Student: The target is the PilZ domain of the flagellar brake protein YcgR from Leptothrix cholodnii: QRRDGFRVRPVGHACPELQLRVSGPTDTELTLRVLDLSHGGLALFLPDDQPALPVGTSVRAARLALDPLTQVQVALRVVHVAPLKESAHGSRLGCEIEGLSGVASRTLQRYID

The starting antibody Fv, numbered sequentially along each chain, is: VH: EVQLVQSGAEVKKPGASVKVSCKASGYTFTDYFIHWVRQAPGQGLEWIGGINPKEGKAYYRRKFQGRVTMTADTSTSTVYMELSSLRSEDTAVYYCARDRGSDRKEKNAFGYWGQGTLVTVSS VL: DVQVTQSPSSLSASVGDRVTITCRSSQSSPYTNPPDVLSWYLHKPGKAPQLLIYDASTRASGVPDRFSGSGSGTDFTLTISSLQPEDFATYYCLQVYGLGPTFGQGTKVEIK

Predicted starting complex, target first:
């Protein structure tokens, strides 16, 4: 359906954030800014000074904070990586959202609408 | 005694590749990441990336993504770093290093270092 | 872009002087986990770097007690209480922040 490709750019007071833990040289949890969001996917900002998250990377239990009171658990897979303008000093990670519960799916849809 | 012994100096032309080895001894090779750090003339230390030898999985600073490959050979306890499409600014001393320990306080505290390998890229 | 800036970039000092070097990150990073781990290194030309301090304030084995580290979050300090002839070198901090470690640009300590 065409709605799965529809994306919302966050505006206003609070931007959505994604909290995840990724295996690597550090054991640090990250909170990454969400650049855009749809029911089937999202894009993340990854700073240039950090190790890459290559296409195919899976995160099974990321926490998507839509606003201070609204969080949903999502599973993600990185499907696209593209550099942003040099002035942004980072890359856009395009991710597919996997395995939403019915509750999580409805919550996400309400936020998008 | 933990030791990291690197391969010898290399002289390369622009556009070539270089592969530096780092042979580890004195500890259980697969228990610790091996990191690669370089210093170009007149510059500071720069972390390039690291590899988990247990899984053979490497992680690279984004600046080097696409030009660097790190591999591990557990049978010889050796890590390799290959840098391709060499340019003059890649002239540097390249070090391998191991974390001091595996716990959170000692990860990314580089307690053990190889002797360094000078790579010179000149036309 | 996360930057780790040491201050000063260089200094001249005499044997016996107290030397203080700072290490600060820019905080432009999207990370929510502040770094808990910072290390300091001594580096002389022709030699591998040497770990001095890890976990912000813990001296590595064999490091003299004239070296001390302090700080937390984004601001850290290395102090050499009484500079010795062997201490003329370049010093680096390494902040562990986010997905990978980042070195400061270095501080060169030269003999006056």
């Amino acid at each position: 359906q065409r709605r799965d490709g529809f994306r919302v750019r966050p505006v206003g007071h609070a931007c959505p954030e994604l909290q995840l833990r990724v295996s690597g040289p550090t054991d640090t949890e990250l909170t990454l800014r969400v650049l855009d969001l749809s029911h089937g996917g999202l894009a993340l900002f990854l700073p240039d000074d950090q190790p890459a998250l290559p296409v195919g990377t899976s995160v099974r239990a990321a926490r998507l904070a839509l606003d201070p009171l609204t969080q949903v658990q999502v599973a993600l897979r990185v499907v696209h990586v593209a550099p942003l303008k040099e002035s942004a000093h980072g890359s856009r990670l395009g991710c597919e959202i996997e395995g939403l519960s019915g509750v999580a799916s409805r919550t996400l849809q309400r936020y998008i609408d | 005694e933990v030791q990291l012994v690197q391969s010898g100096a290399e002289v390369k032309k622009p556009g070539a590749s270089v592969k530096v080895s780092c042979k580890a001894s004195g500890y259980t090779f697969t228990d610790y990441f091996i990191h690669w750090v370089r210093q170009a003339p007149g510059q500071g230390l720069e972390w390039i990336g690291g590899i988990n030898p247990k899984e053979g999985k490497a992680y690279y600073r984004r600046k080097f993504q696409g030009r660097v490959t790190m591999t591990a050979d557990t049978s010889t306890s050796t890590v390799y770093m290959e840098l391709s499409s060499l340019r003059s600014e890649d002239t540097a001393v390249y070090y391998c290093a191991r974390d001091r320990g595996s716990d959170r306080k000692e990860k990314n505290a580089f307690g053990y270092w190889g002797q360094g390998t000078l790579v010179t890229v000149s036309s | 872009d996360v930057q780790v800036t040491q201050s000063p970039s260089s200094l001249s000092a005499s044997v016996g002087d107290r030397v203080t070097i700072t290490c600060r990150s820019s905080q432009s990073s999207p990370y929510t986990n502040p770094p808990d781990v910072l290390s300091w290194y001594l580096h002389k030309p022709g030699k591998a770097p040497q770990l001095l301090i890890y976990d912000a304030s813990t001296r590595a084995s064999g490091v003299p007690d004239r070296f001390s580290g302090s700080g937390s979050g984004t601001d850290f300090t290395l102090t050499i209480s009484s500079l010795q002839p062997e201490d003329f070198a370049t010093y680096y901090c390494l902040q562990v922040y986010g997905l990978g470690p980042t070195f400061g640009q270095g501080t060169k300590v030269e003999i006056k």

Tutor: Every structure and binding outcome here is a computed prediction, not a measurement.

Student: The first candidate is light-chain N33S+P34S, in CDR-L1. N33 grazes target E29, and P34 has no stable contact. I'm worried this might wreck binding. Should I be?

Tutor: No, it is predicted to leave binding about the same. S33 hydrogen-bonds to target T31, and S34 to the backbone of target E29. Losses elsewhere, including heavy-chain Y60's backbone bond to target A52, may offset that. The starting design stays.

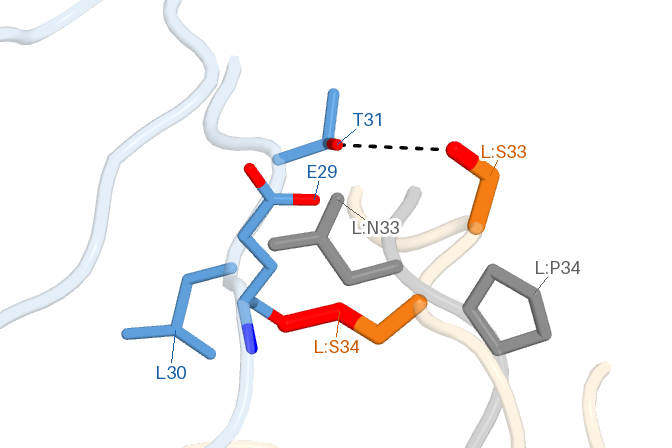
Light-chain N33S+P34S near target E29, L30 and T31, with old side chains overlaid in gray, new ones in orange and target residues in blue. Here and below, any dashes link polar atoms that lie close in one sampled model; only those that persist from model to model count as bonds in the text.

Student: Light-chain T32 in CDR-L1 brushes target T31, while G100 in CDR-L3 skims target T26, Q50 and P51. Quick check on T32L+G100L: gain, loss or wash?

Tutor: A large predicted gain, making this the best design so far. Light-chain L32 packs against target P47 and Q50, and L100 against target P25 and P51. The leucines probably bury nonpolar proline surfaces, though neither can take the credit alone.

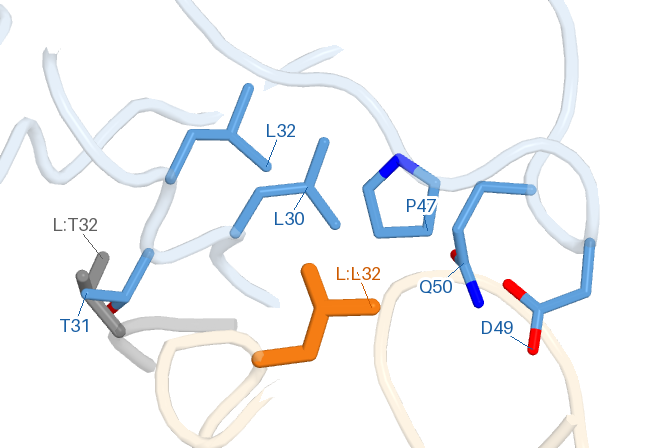
Light-chain T32L among target L30, T31, L32, P47, D49 and Q50.

Student: On that background, is heavy-chain K57N with light-chain N33S+P34S neutral? K57, in CDR-H2, and P34 lack steady contacts, and N33 just reaches target E29 and T31.

Tutor: No, it's predicted to be slightly beneficial, and all three mutations carry forward. Light-chain S33 makes a backbone-to-backbone hydrogen bond with target T31, while S34 skims target T28 through L30. Heavy-chain N57 brushes target S23, whose backbone now bonds to heavy-chain Y59. The serines made little difference earlier, so the benefit may depend on K57N or the leucines.

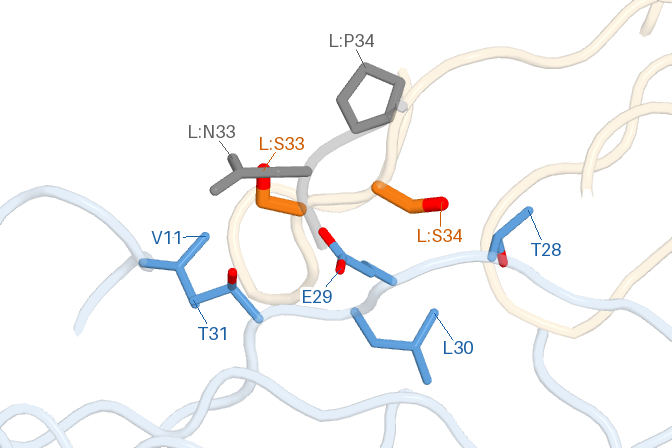
Light-chain N33S+P34S beside target V11 and T28 through T31.

Student: Light-chain V37 in CDR-L1 grazes target T28, and the backbone of Y97 in CDR-L3 hydrogen-bonds to target Q50. Should I worry about V37I+Y97K?

Tutor: No, modelled binding hardly moves, so neither is kept. I37 still only grazes T28, and K97 retains the Q50 bond, presumably because a backbone bond doesn't need the tyrosine ring.

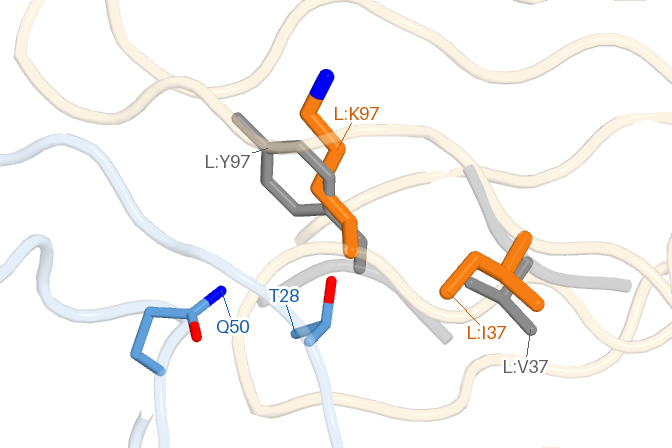
Light-chain V37I+Y97K with target T28 and Q50.

Student: Heavy-chain K54 in CDR-H2 has no steady target partner. Pair K54E with light-chain Y97K, at that Q50 contact: gain, loss or wash?

Tutor: A predicted wash, so it isn't adopted. E54 finds no partner either, and K97 keeps the bond. Heavy-chain R104 and K107 gain salt bridges to target E29 and D27, but heavy-chain R62 loses contacts with target Q50 and A52, perhaps cancelling the benefit.

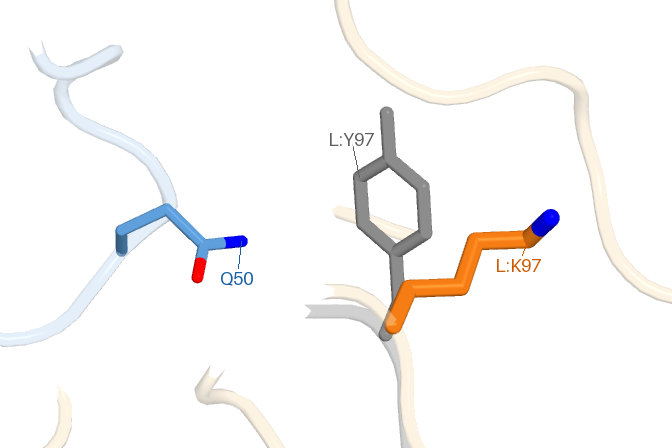
Light-chain Y97K beside target Q50.

Student: Heavy-chain R100 and S102, in CDR-H3, make no lasting target contact. Is R100L+S102K neutral when combined with light-chain Y97K, again at the Q50 contact?

Tutor: Yes, neutral in the prediction, and the best design so far stands. K97 keeps its backbone bond, while L100 and K102 still don't engage the target, which may be why their chemistry matters little.

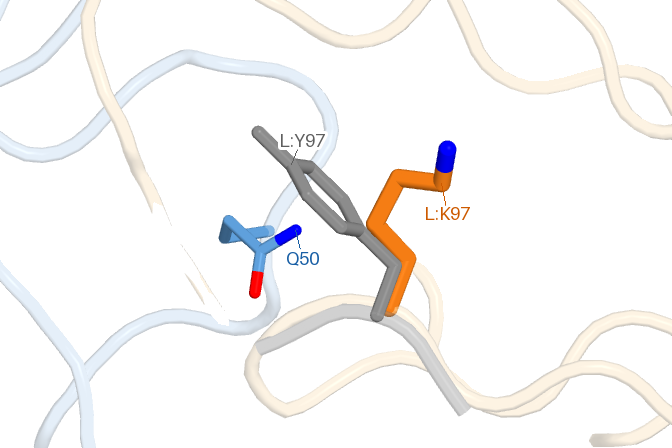
Target Q50 with light-chain Y97K.

Student: Heavy-chain N52 in CDR-H2 lightly touches target S23. Could N52D, with the same light-chain Y97K, wreck binding?

Tutor: No, it seems to leave predicted binding alone, and it isn't kept. D52 has no steady contact, and K97 still bonds to target Q50. That light touch on S23 appears dispensable.

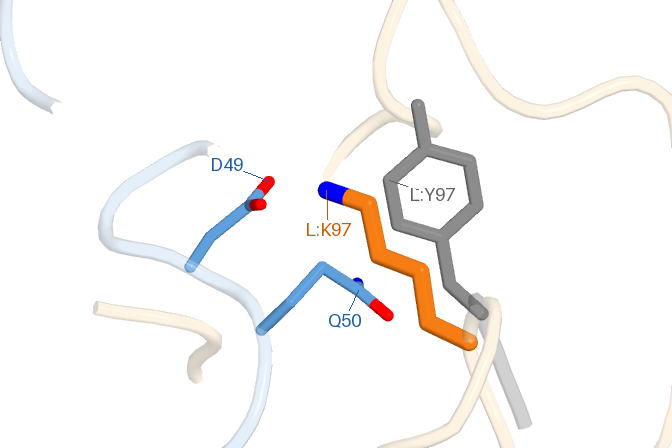
Light-chain Y97K near target D49 and Q50.

Student: Heavy-chain K107 in CDR-H3 rests against target D27, and light-chain L32 against target L32, P47 and Q50. Heavy-chain K107R with light-chain L32V: gain, loss or wash?

Tutor: A large predicted loss, so both are dropped. R107 still meets D27. V32 keeps Q50, adds target L30 and bonds to target T31's backbone, but no longer packs against target L32 or P47. Valine's shorter reach may contribute, although the arginine can't be cleared.

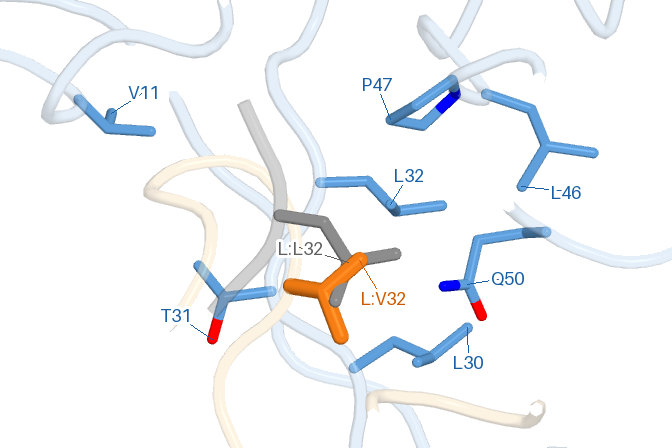
Light-chain L32V among target L30, T31, L32, P47 and Q50.

Student: Is heavy-chain N52D+K54E with light-chain V37I neutral? N52 and V37 only brush target S23 and T28, respectively, and K54 has no regular contact.

Tutor: No, it's predicted to be strongly detrimental and is discarded. The antibody shifts, and heavy-chain F33 and H35 lose their packing on target P25. D52 has no stable partner, E54 grazes target R60, and I37 grazes P25. Heavy-chain E55 forms a salt bridge with R60, so the more acidic CDR-H2 may favor a different placement.

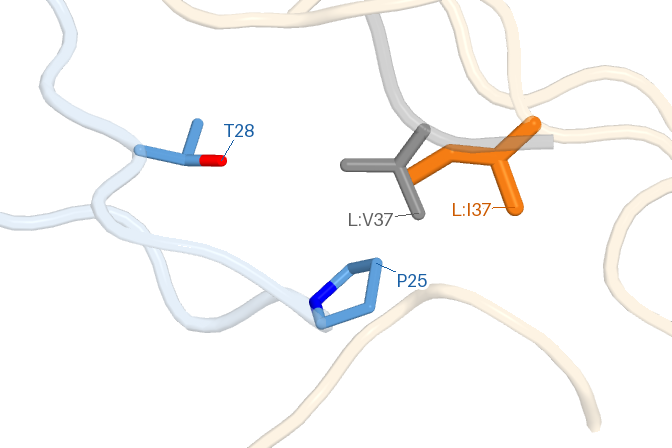
Light-chain V37I with target P25 and T28.

Student: Heavy-chain Y59 in CDR-H2 bonds to target S23 and lies against G24, P25, L53 and P54. Heavy-chain N108 in CDR-H3 contacts target T26 and D27, and light-chain V96 in CDR-L3 also meets T26. Should heavy-chain Y59S+N108H with light-chain V96Q worry me?

Tutor: Yes, binding is predicted to worsen greatly, and the candidate is dropped. No reliable bound arrangement emerges, so there are no new contacts to interpret. Losing the tyrosine's broad packing is a plausible cause, but it isn't isolated.

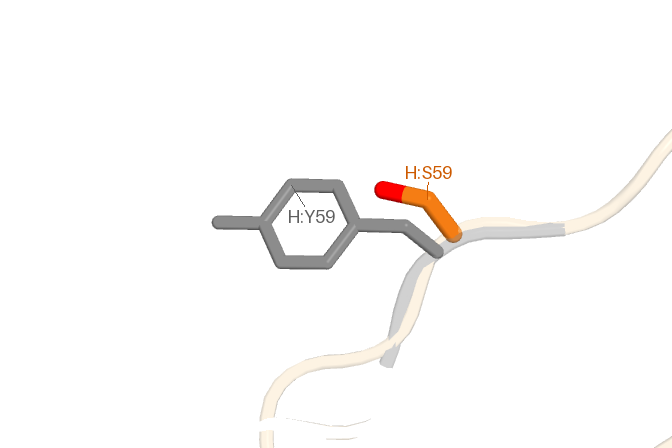
Heavy-chain Y59S, with the old binder overlaid on the new pose and no target residues drawn.

Student: Light-chain Y31 lies against target V8, R9, P10 and F45, and light-chain L32 against target L32, P47 and Q50. Heavy-chain N108 bonds to target D27's backbone. Heavy-chain N108K with light-chain Y31Q+L32K: gain, loss or wash?

Tutor: A slight predicted loss, so nothing carries forward. The pose moves, leaving both lysines just brushing target E29, and Q31 brushing target T31. Polar replacements probably sacrifice nonpolar packing, but the contacts don't explain why the penalty is so small.

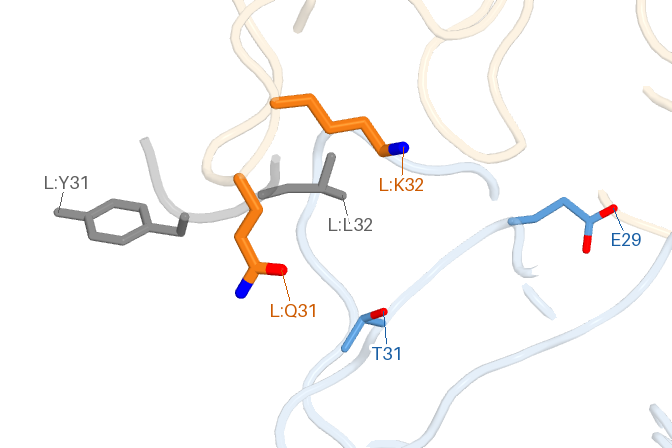
Light-chain Y31Q+L32K near target E29 and T31.

Student: Is heavy-chain Y59I with light-chain S33L neutral? Y59 spans target S23 through P25 plus L53 and P54, and S33 pairs with target T31's backbone.

Tutor: No, it's detrimental in the prediction and isn't kept. I59 packs against target P51 and L53, and L33 against target L30 and Q50, but their hydrogen bonds to S23 and T31 are gone. Added hydrophobic contact apparently doesn't replace the original fit.

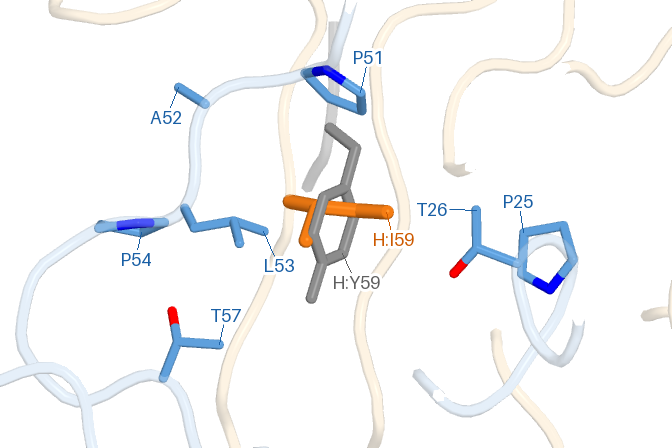
Heavy-chain Y59I near target P25, P51, L53 and P54.

Student: Heavy-chain F33 in CDR-H1 covers target G24 and P25. Light-chain S33 has that T31 bond, and S34 skims target T28 through L30. Might heavy-chain F33L with light-chain S33H+S34Y wreck binding?

Tutor: Yes, predicted binding is far worse, so the best design so far stays. The complex is too uncertain to assign contacts. Removing the aromatic ring or crowding the target strand with larger side chains could be responsible.

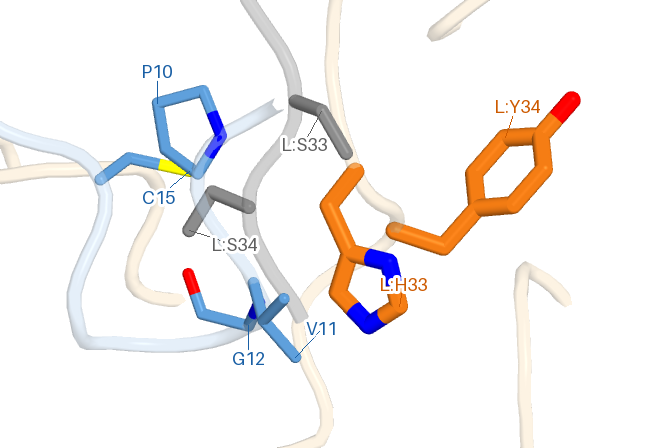
Light-chain S33H+S34Y with target P10, V11, G12 and C15.

Student: Take heavy-chain K54E+D99S, in CDR-H2 and CDR-H3, with light-chain V37I+L38V in CDR-L1. Only V37 has even a faint contact, with target T28. Gain, loss or wash?

Tutor: A computed wash, and none is retained. I37 now packs against T28, while the other three still lack steady contacts. These positions seem peripheral in this pose.

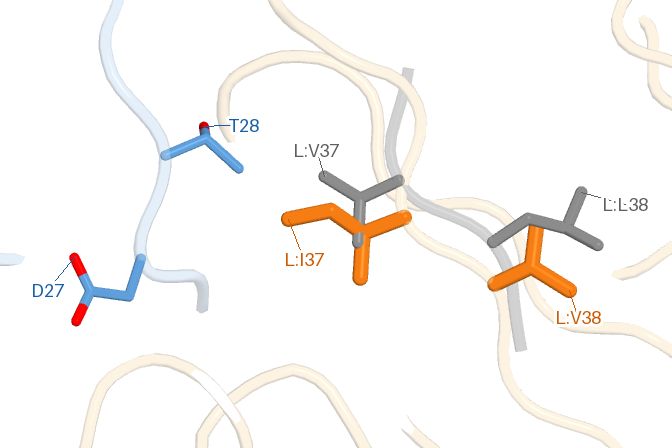
Light-chain V37I+L38V beside target D27 and T28.

Student: Is heavy-chain N52D+K54E+E55N with light-chain Y97K neutral? In CDR-H2, N52 grazes target S23, while K54 and E55 have no stable partners. Y97's backbone bonds to target Q50.

Tutor: No, it's predicted to be beneficial, and all four are kept. K97 preserves the bond, the mutated heavy-chain residues make no steady contact, and nearby heavy-chain N57 gains packing on target P54. Those contacts don't clearly explain the gain. E55N might discourage the shifted pose seen earlier with N52D+K54E by removing target R60's salt-bridge partner, but no candidate isolates it.

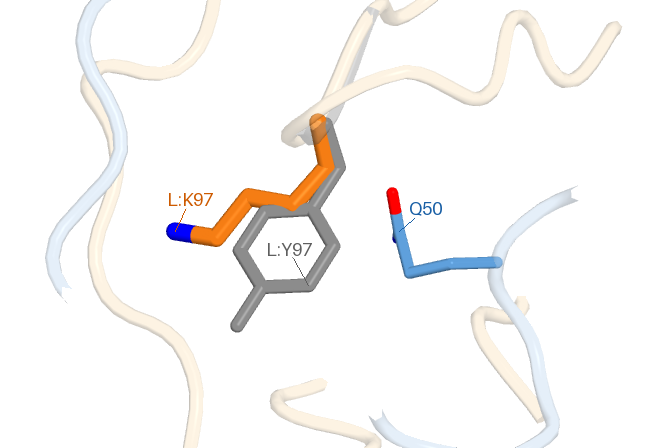
Light-chain Y97K next to target Q50.

Student: Which design is best overall?

Tutor: That candidate, predicted to bind far better than the start, with moderate confidence in its interface. It carries heavy-chain N52D+K54E+E55N+K57N and light-chain T32L+N33S+P34S+Y97K+G100L.

Its sequence is: VH: EVQLVQSGAEVKKPGASVKVSCKASGYTFTDYFIHWVRQAPGQGLEWIGGIDPENGNAYYRRKFQGRVTMTADTSTSTVYMELSSLRSEDTAVYYCARDRGSDRKEKNAFGYWGQGTLVTVSS VL: DVQVTQSPSSLSASVGDRVTITCRSSQSSPYLSSPDVLSWYLHKPGKAPQLLIYDASTRASGVPDRFSGSGSGTDFTLTISSLQPEDFATYYCLQVKGLLPTFGQGTKVEIK

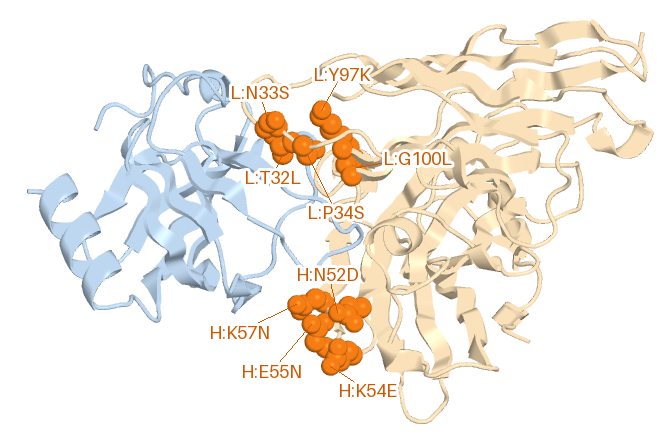
The final complex, with the target pale blue, the binder pale orange and side chains that differ from the start as orange spheres.

Student: So what does this target want from a binder?

Tutor: The predictions favor aromatic and nonpolar side chains over its proline-bearing loops. Heavy-chain F33, H35, W47 and Y59 surround target P25. Light-chain leucines at 32, 99 and 100 cover target P47 and P51 between them, and light-chain Y31 lies against target V8 through P10 and F45.

They also favor backbone hydrogen bonds around that core. Small light-chain S33 pairs with target T31, light-chain G98 with target T26 and T28, and heavy-chain N108 with target D27. Light-chain position 97 bonds to target Q50 as either tyrosine or lysine.

They disfavor combinations that remove the rings at heavy-chain 33 or 59, replace the leucine at light-chain 32, or put bulky residues at light-chain 33 and 34, though each warning comes from grouped mutations. Making CDR-H2 more acidic while keeping heavy-chain E55 also calls for care, since even residues with little direct contact may together change the predicted pose.